Q: What surface does the binder cover on this Imm6 family immunity protein from Bacillus haynesii?

The target sequence is: MDNIFLDNLKDEVKVGFVLTVAERVFSVISKDDERYPEGREALNKSWLWVESYAVTGDDLYELIDDNADFTGISEFAEEEEDLNIARLWSLLVDAVAYTSWEAYKKRKSKIFTTSVRGY

The starting antibody Fv is: VH: QVQLVQSGGGVVQPRRSLRLSCAASGFNIFIYDMHWVRQAPGKGLEWVAVIQGFEGNKYYADSVKGRFTVSRDNSKNTLYLQMNSLRAEDTSVYYCARARLRGLETGVSPVVFKTWGQGTLVTVSS VL: QPVLTQPPSASGSPGQRVTISCSGSSSNIGSNNVNWYQQLPGTAPKLLIYSNNKRPSGVPDRFSGSKSGTSASLAISGLQSEDEAVYYCAAADSSVPPSVVFGGGTKLTVL

Predicted starting complex, target first:
Amino acid sequence: MDNIFLDNLKDEVKVGFVLTVAERVFSVISKDDERYPEGREALNKSWLWVESYAVTGDDLYELIDDNADFTGISEFAEEEEDLNIARLWSLLVDAVAYTSWEAYKKRKSKIFTTSVRGY
Amino acid sequence: QVQLVQSGGGVVQPRRSLRLSCAASGFNIFIYDMHWVRQAPGKGLEWVAVIQGFEGNKYYADSVKGRFTVSRDNSKNTLYLQMNSLRAEDTSVYYCARARLRGLETGVSPVVFKTWGQGTLVTVSS
Amino acid sequence: QPVLTQPPSASGSPGQRVTISCSGSSSNIGSNNVNWYQQLPGTAPKLLIYSNNKRPSGVPDRFSGSKSGTSASLAISGLQSEDEAVYYCAAADSSVPPSVVFGGGTKLTVL
């Protein structure tokens, strides 16, 4: 087994750790908060990448900050007046952004190696 | 609350150097494209430089290329502009600004500045 | 010398409607979305309109934008004294990516 396989497992473990911390942070946000479903979706989609790679980096990125519109969980951090709650949303943004970046890097690496591996 | 707080301006003689700082809070500077925009006294806005989110690619306006360096320290959540070989025409209020997230797969950035620093005056005078 | 062309000034009375034009080229406005910034005296610019015609949260619907070809327009209806400011259009320029080009600014006076 070459170092490429071990490097990929290391990246997924790092993302899994980041998302585990993000779940603890998100648990502080009230389920009655009307923004809660969007945060839950962002975390669920991030875990979907970890489990199966079924989403792209740009799919996750759009949950943070839509390229065509200022929508997404980054707006919750920006508009929140309570600095403690804003920090919780900002940490969630960081976790999903890190996942989106790792998803992009893995897909870019897979494109370059596809002909070698027969995918 | 998302905020950019600037420091490091002042009066400086031609051909000297100065470093501007832009401290971010409420968001992670690593994931966003961060820009410098300047405004000469009584004049309009002029784009200066960008450091892109994640990989940190840097681009400059022709008027400052080779003299200015944009950088960031992710551990301090702070953006910098190192200005070398300063000229009288560099006299401006310098703003830092956060752009929207860049499309990672497309590379396209809809360069839109929602969050701005308060501005820092740099005066280059002999 | 700003890349995008705006009238240097505009004026209107309270309650009236004013438009501010912005003219560019195929490499900037023609190929990219237009954004508008409001700059009150002594302050940093504030995003007013993005993606040609969209308003960020907190911007009243009396501000609107449009784009056609290589030109854009900002419209302000129901003018208020607080609208007195300098207004800048901006767009990316595909000939010098990832740069941003600005208009020269339009100083709006509310009479």
């Amino acid at each position: 087994m070459d170092n490429i396989f071990l490097d990929n497992l290391k990246d997924e473990v790092k993302v899994g750790f980041v998302l585990t911390v993000a779940e603890r942070v998100f648990s502080v946000i009230s389920k009655d908060d009307e923004r809660y479903p969007e945060g839950r979706e962002a975390l669920n989609k991030s875990w979907l990448w970890v489990e199966s790679y079924a989403v792209t980096g740009d799919d996750l990125y759009e949950l943070i900050d839509d390229n065509a519109d200022f929508t997404g969980i980054s707006e919750f951090a920006e508009e929140e007046e309570d600095l403690n709650i804003a920090r919780l949303w900002s940490l969630l943004v960081d976790a999903v952004a890190y996942t989106s970046w790792e998803a992009y890097k893995k897909r870019k690496s897979k494109i370059f190696t596809t002909s070698v591996r027969g995918y | 609350q998302v905020q950019l707080v600037q420091s490091g301006g002042g009066v400086v003689q031609p051909r000297r150097s100065l470093r501007l700082s832009c401290a971010a809070s409420g968001f992670n500077i690593f994931i966003y494209d961060m820009h410098w925009v300047r405004q000469a006294p009584g004049k309009g806005l002029e784009w200066v430089a960008v450091i892109q989110g994640f990989e940190g690619n840097k681009y400059y306006a022709d008027s400052v290329k080779g003299r200015f360096t944009v950088s960031r320290d992710n551990s301090k959540n702070t953006l910098y502009l190192q200005m070398n070989s300063l000229r009288a025409e560099d006299t401006s209020v310098y703003y830092c600004a956060r752009a929207r997230l860049r499309g990672l797969e497309t590379g396209v950035s809809p360069v839109v500045f929602k969050t701005w620093g308060q501005g820092t005056l740099v005066t280059v005078s002999s | 010398q700003p890349v995008l062309t705006q009238p240097p000034s505009a004026s209107g009375s309270p309650g009236q409607r004013v438009t501010i034009s912005c003219s560019g080229s195929s490499s900037n406005i023609g190929s990219n979305n237009v954004n508008w910034y409001q700059q009150l005296p002594g302050t940093a610019p504030k995003l007013l309109i993005y993606s040609n015609n969209k308003r960020p949260s907190g911007v009243p619907d009396r501000f609107s934008g449009s784009k056609s070809g290589t030109s854009a327009s900002l419209a302000i209806s129901g003018l208020q004294s607080e609208d007195e400011a300098v207004y800048y259009c901006a767009a990316a320029d595909s000939s010098v990516p990832p740069s941003v080009v600005f208009g020269g600014g339009t100083k709006l006076t509310v009479l």

A: It covers a mostly helical surface, rich in acidic and aromatic residues, and a loop carrying F70. Binder residues are marked HC (heavy chain) or LC (light chain), unmarked residues are the target's, and numbering is sequential along each chain. All structures and binding effects here are computed predictions, not experimental findings.

Q: Is HC G26->D with HC R100->N harmful or helpful to the complex?

A: Roughly neutral, by prediction, so the starting design remains the incumbent, the best so far. HC D26 loses a backbone hydrogen bond to S90. HC N100 rests against A68, giving up the arginine's D65 salt bridge and other loop contacts. The contacts don't explain why this costs so little.

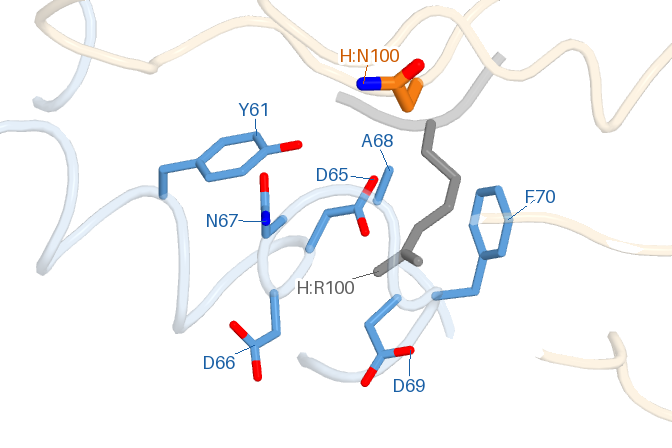
HC R100->N near D65, N67, A68 and F70, with the old side chain gray, the new one orange and target residues blue. The close-ups each come from a single predicted structure, whose polar contacts are dashed; the text counts only contacts that most of the models share.

Q: Would a variant with HC F54->N, HC L101->V and LC Y50->H bind better or worse?

A: Worse, the model predicts. HC N54 trades A97 contact for a hydrogen bond to Y61, the shorter HC V101 no longer reaches I64, and LC H50 loses a hydrogen bond to the F70 backbone. Reduced nonpolar packing may be responsible.

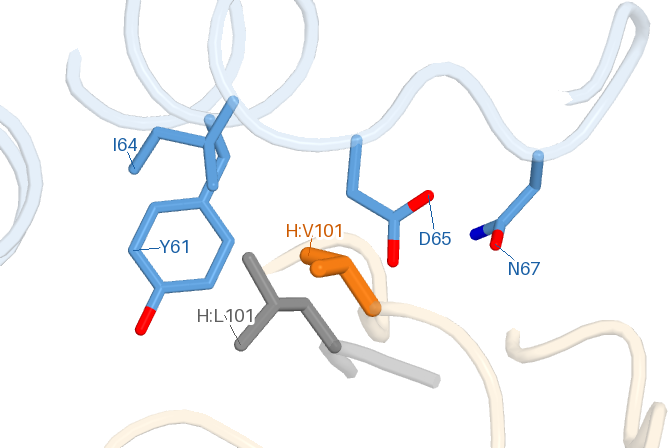
HC L101->V beside Y61, I64, D65 and N67.

Q: With HC Y32->W, HC L104->F and LC Y50->H, would binding get stronger?

A: Yes, predicted binding strengthens, and this becomes the incumbent. HC W32 settles against S74, which the tyrosine only grazes, while LC H50 retains just its F70 packing. HC F104 keeps the leucine's contacts with S100, W101 and Y104. A ring may suit those aromatic neighbours better, though no mutation is isolated.

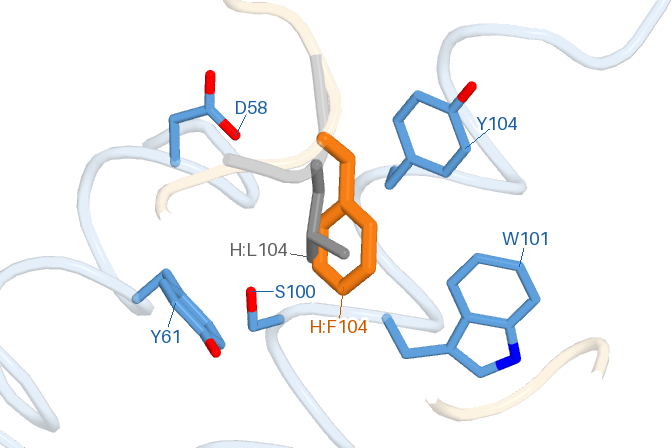
HC L104->F among D58, S100, W101 and Y104.

Q: Is the variant with HC R100->K and HC G103->R a weaker or stronger partner?

A: Stronger, it appears from the model, and both mutations carry forward. HC K100 preserves the D65 salt bridge. Where glycine offers almost no contact, HC R103 lies against Y61 and forms salt bridges with D58 and E62, plausibly complementing this acidic patch.

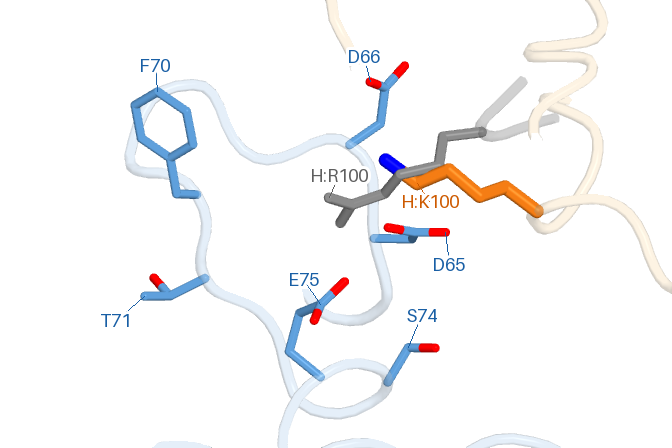
HC R100->K near D65, F70 and E75.

Q: Does HC R103->G with LC P98->Y lose or gain affinity?

A: It loses predicted affinity. Restoring glycine removes the bridges to D58 and E62. LC position 98 has no lasting target contact either way, so the missing arginine is the likelier cause.

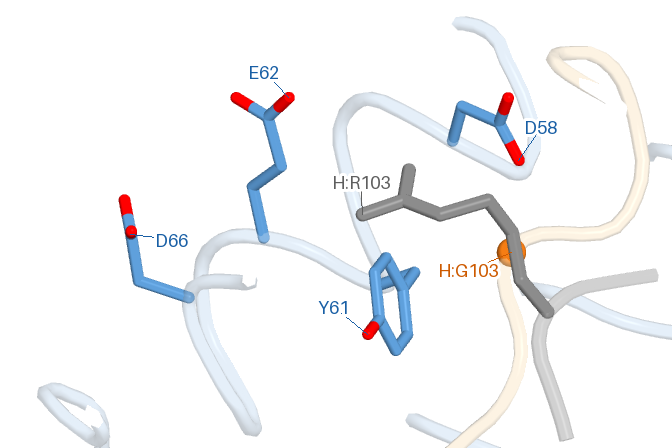
HC R103->G beside D58, Y61 and E62.

Q: What is the verdict on HC F54->L, HC F104->L and LC K54->E?

A: Very unfavourable; computed binding falls sharply. HC L54 loses Y98, HC L104 loses S100 and W101, and LC E54 drops a hydrogen bond to the A68 backbone. Removing aromatic packing and adding negative charge near an acidic loop may both hurt.

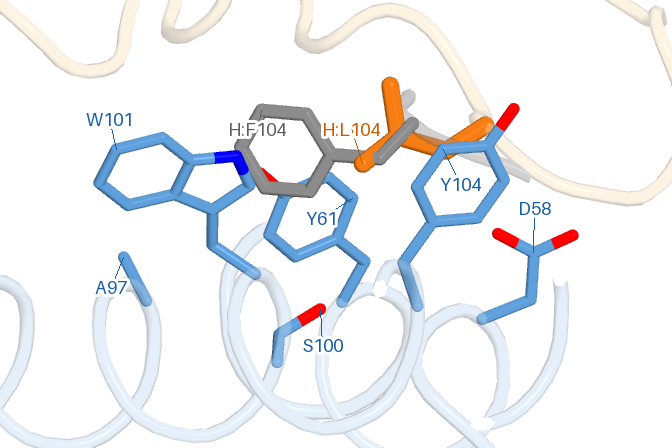
HC F104->L among Y61, S100, W101 and Y104.

Q: Does HC A99->P harm or help the complex?

A: It is predicted to help, and joins the incumbent. Neither residue holds a contact with the target, so contacts don't explain the gain. Proline restricts the backbone and may steady CDR-H3 in its binding shape.

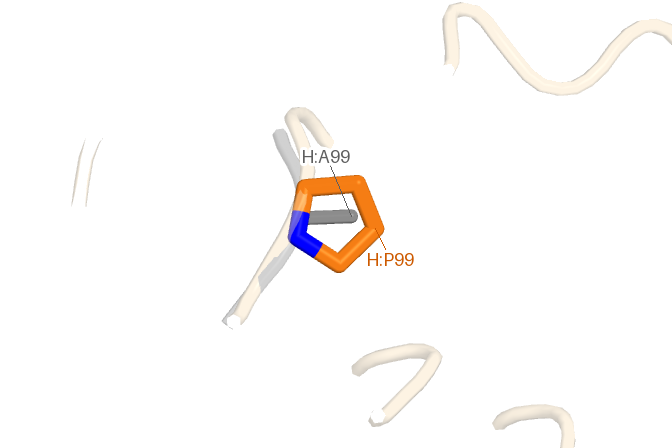
HC A99->P, with no target residue close enough to draw.

Q: Would HC V111->T, HC V112->L and LC P98->G bind better or worse than the incumbent?

A: About the same in the model, so they are not kept. The longer HC L112 meets F70 more fully, while the other mutated positions make no steady contact. Elsewhere, LC S57 gains a hydrogen bond to E79 and HC E105 loses packing against R107.

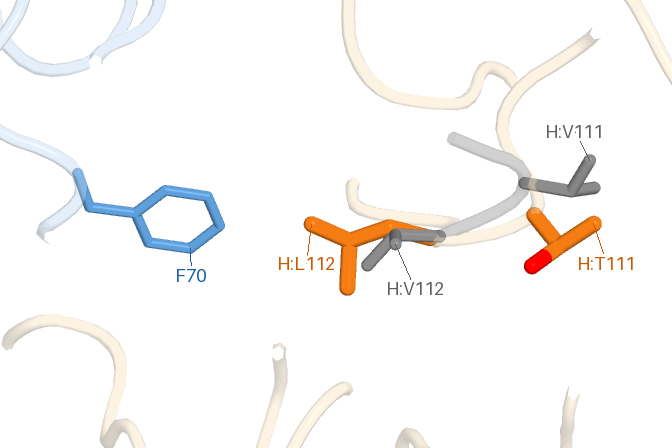
HC V112->L and HC V111->T, shown with F70.

Q: If the binder carried HC F30->M, HC S109->T and HC V112->L, would binding strengthen?

A: No, expected binding stays about level, and the incumbent stands. Only HC L112 engages the target, again at F70. Lost packing of HC R103 against D58 and HC E105 against R107 may offset that.

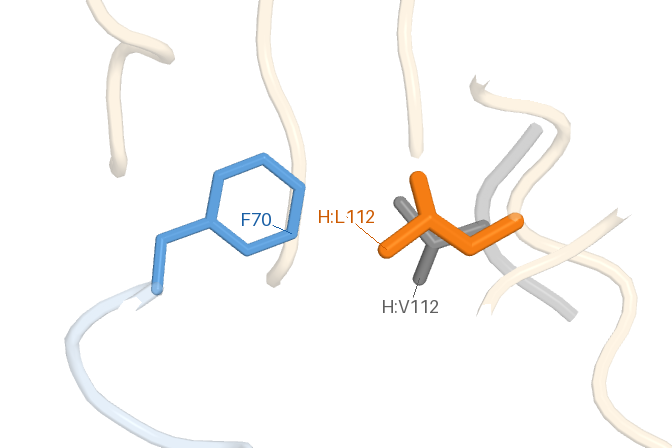
HC V112->L beside F70.

Q: Do HC V111->T and HC F113->L make a weaker or stronger partner?

A: Much weaker, by prediction. Neither position engages the target before or after, yet the pose shifts, and packing is lost between HC K114 and E78 and between LC P56 and F70. That suggests an indirect effect through loop shape.

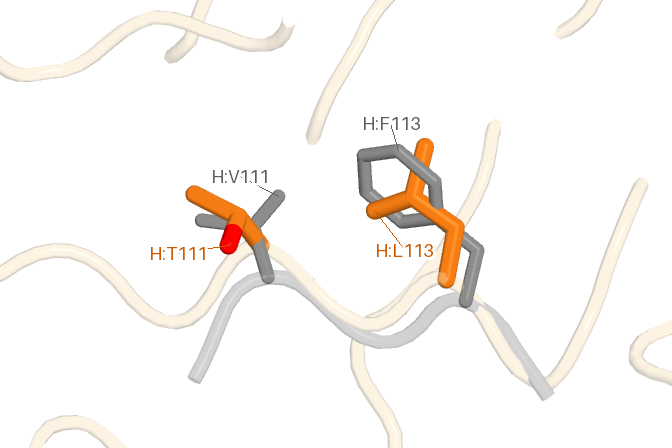
HC V111->T and HC F113->L, with the old binder laid onto the new pose and no target residue close enough to draw.

Q: Is affinity lost or gained with HC L101->K, HC F104->Y and HC E105->D?

A: A large loss is predicted. HC K101 gives up I64 and A97, nonpolar partners probably ill suited to a charge. HC Y104 loses S100, and HC D105 keeps the R107 salt bridge but puts its negative charge near D58.

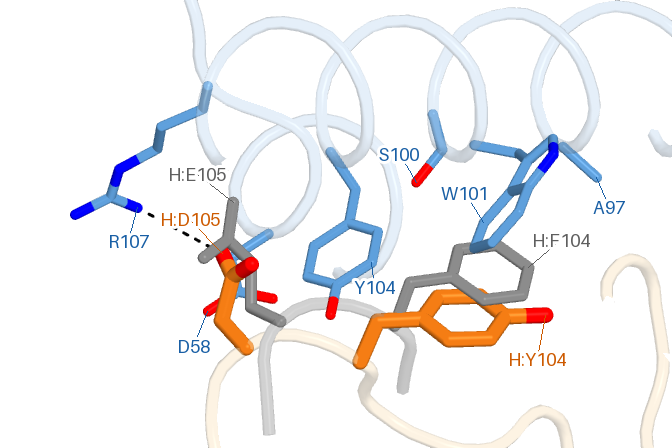
HC E105->D and HC F104->Y near D58, W101, Y104 and R107.

Q: How would you judge HC R103->D with HC E105->Y?

A: Unfavourable; modelled binding goes down. HC D103 replaces the bridges to D58 and E62 with likely repulsion from D58. HC Y105 still touches R107 but, being uncharged, cannot form a salt bridge.

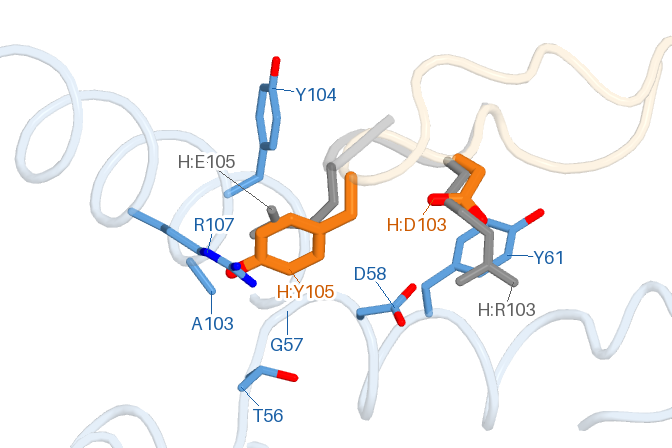
HC E105->Y and HC R103->D near G57, D58, Y61 and R107.

Q: Are HC R103->F, HC F104->W and LC S51->M harmful or helpful?

A: Very harmful, the model suggests, though it finds no reliable placement, so the new contacts are unknown. Phenylalanine cannot supply the salt bridges of HC R103. Extra bulk might also disturb the fit against W101 or the site where LC S51 hydrogen-bonds to the N67 backbone.

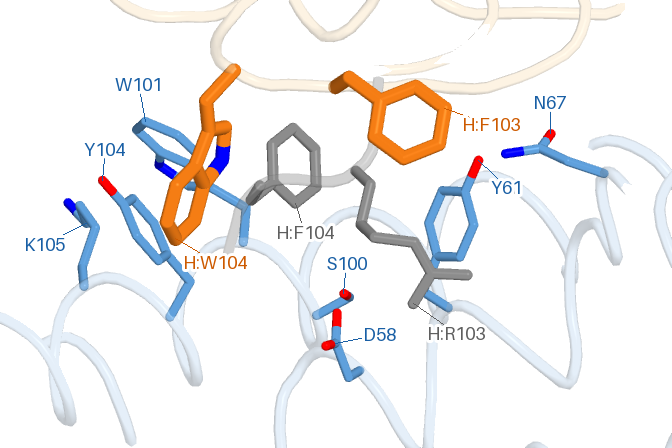
HC R103->F and HC F104->W, laid onto the earlier design's pose near D58, Y61, W101 and Y104.

Q: Would HC F54->Q with HC R103->Q bind better or worse?

A: Far worse, as computed. HC Q54 keeps W101 but loses Y98. HC Q103 keeps Y61 and hydrogen-bonds to N67, probably a poor exchange for bridging D58 and E62.

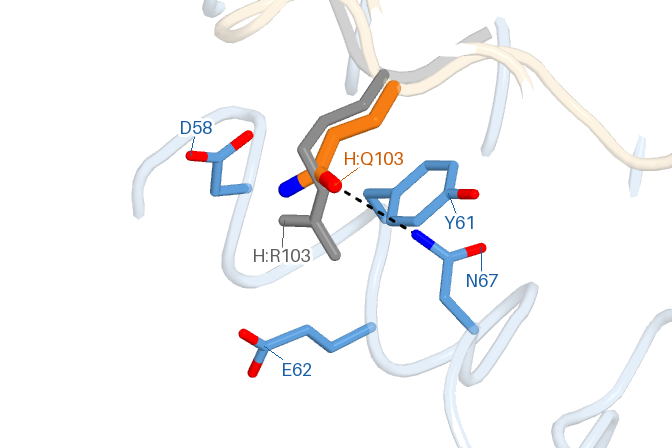
HC R103->Q beside D58, Y61, E62 and N67.

Q: Would HC F113->L alone strengthen binding?

A: No, predicted binding is about unchanged, and it is not kept. Neither side chain has a stable target contact. Since HC V111->T is also tolerated in another variant, the earlier large drop may come from combining them.

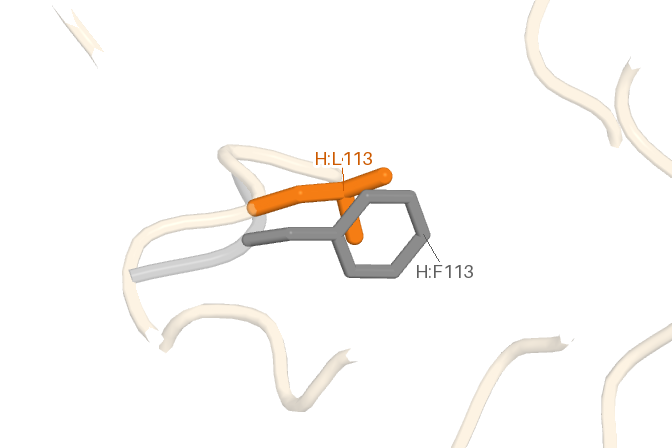
HC F113->L, with no target residue near enough to show.

Q: Is the variant with HC R98->S and HC R103->N a weaker or stronger partner?

A: Much weaker in the model. HC S98 loses the E78 salt bridge, and HC N103 offers D58 a hydrogen bond in place of the D58 and E62 bridges. Shedding positive charge at separate acidic patches probably compounds the cost.

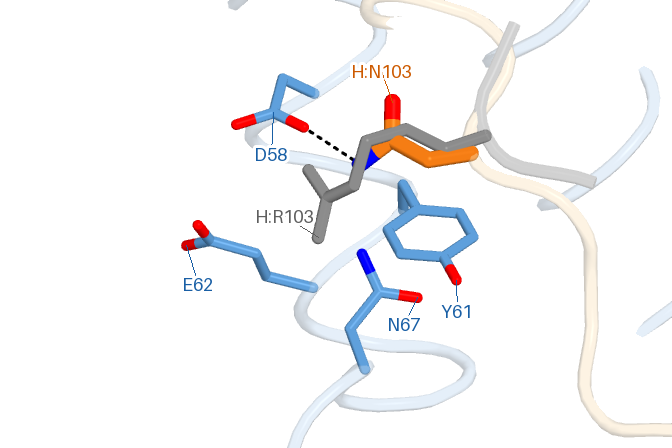
HC R103->N beside D58, Y61, E62 and N67.

Q: Which design is best overall?

A: The incumbent, carrying HC Y32->W, HC A99->P, HC R100->K, HC G103->R, HC L104->F and LC Y50->H, is predicted to bind far better than the start.

Its sequence is: VH: QVQLVQSGGGVVQPRRSLRLSCAASGFNIFIWDMHWVRQAPGKGLEWVAVIQGFEGNKYYADSVKGRFTVSRDNSKNTLYLQMNSLRAEDTSVYYCARPKLRRFETGVSPVVFKTWGQGTLVTVSS VL: QPVLTQPPSASGSPGQRVTISCSGSSSNIGSNNVNWYQQLPGTAPKLLIHSNNKRPSGVPDRFSGSKSGTSASLAISGLQSEDEAVYYCAAADSSVPPSVVFGGGTKLTVL

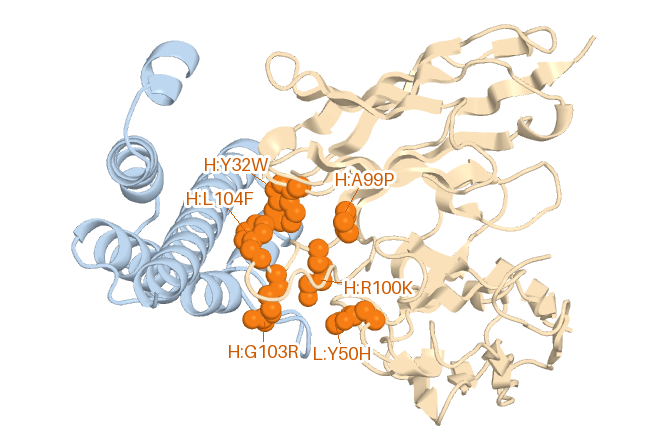
The whole final complex, with the target pale blue, the binder pale orange and side chains that differ from the start as orange spheres.

Q: What does this target want from a binder?

A: The predictions favour complementary charges: HC R103 at D58 and E62, HC R98 and HC K114 around E78, and HC E105 at R107. They favour phenylalanines at HC 54 and HC 104 around W101, a leucine at HC 101 reaching I64 and A97, and proline at HC 99. HC W32 covers V93 and D94, while LC L47, LC H50 and LC P56 gather around F70. Only the proline's benefit is isolated; the rest is inferred from contacts and combined mutations.

They argue against replacing HC R103, shortening or charging HC L101, removing those phenylalanine rings, or pairing HC V111->T with HC F113->L.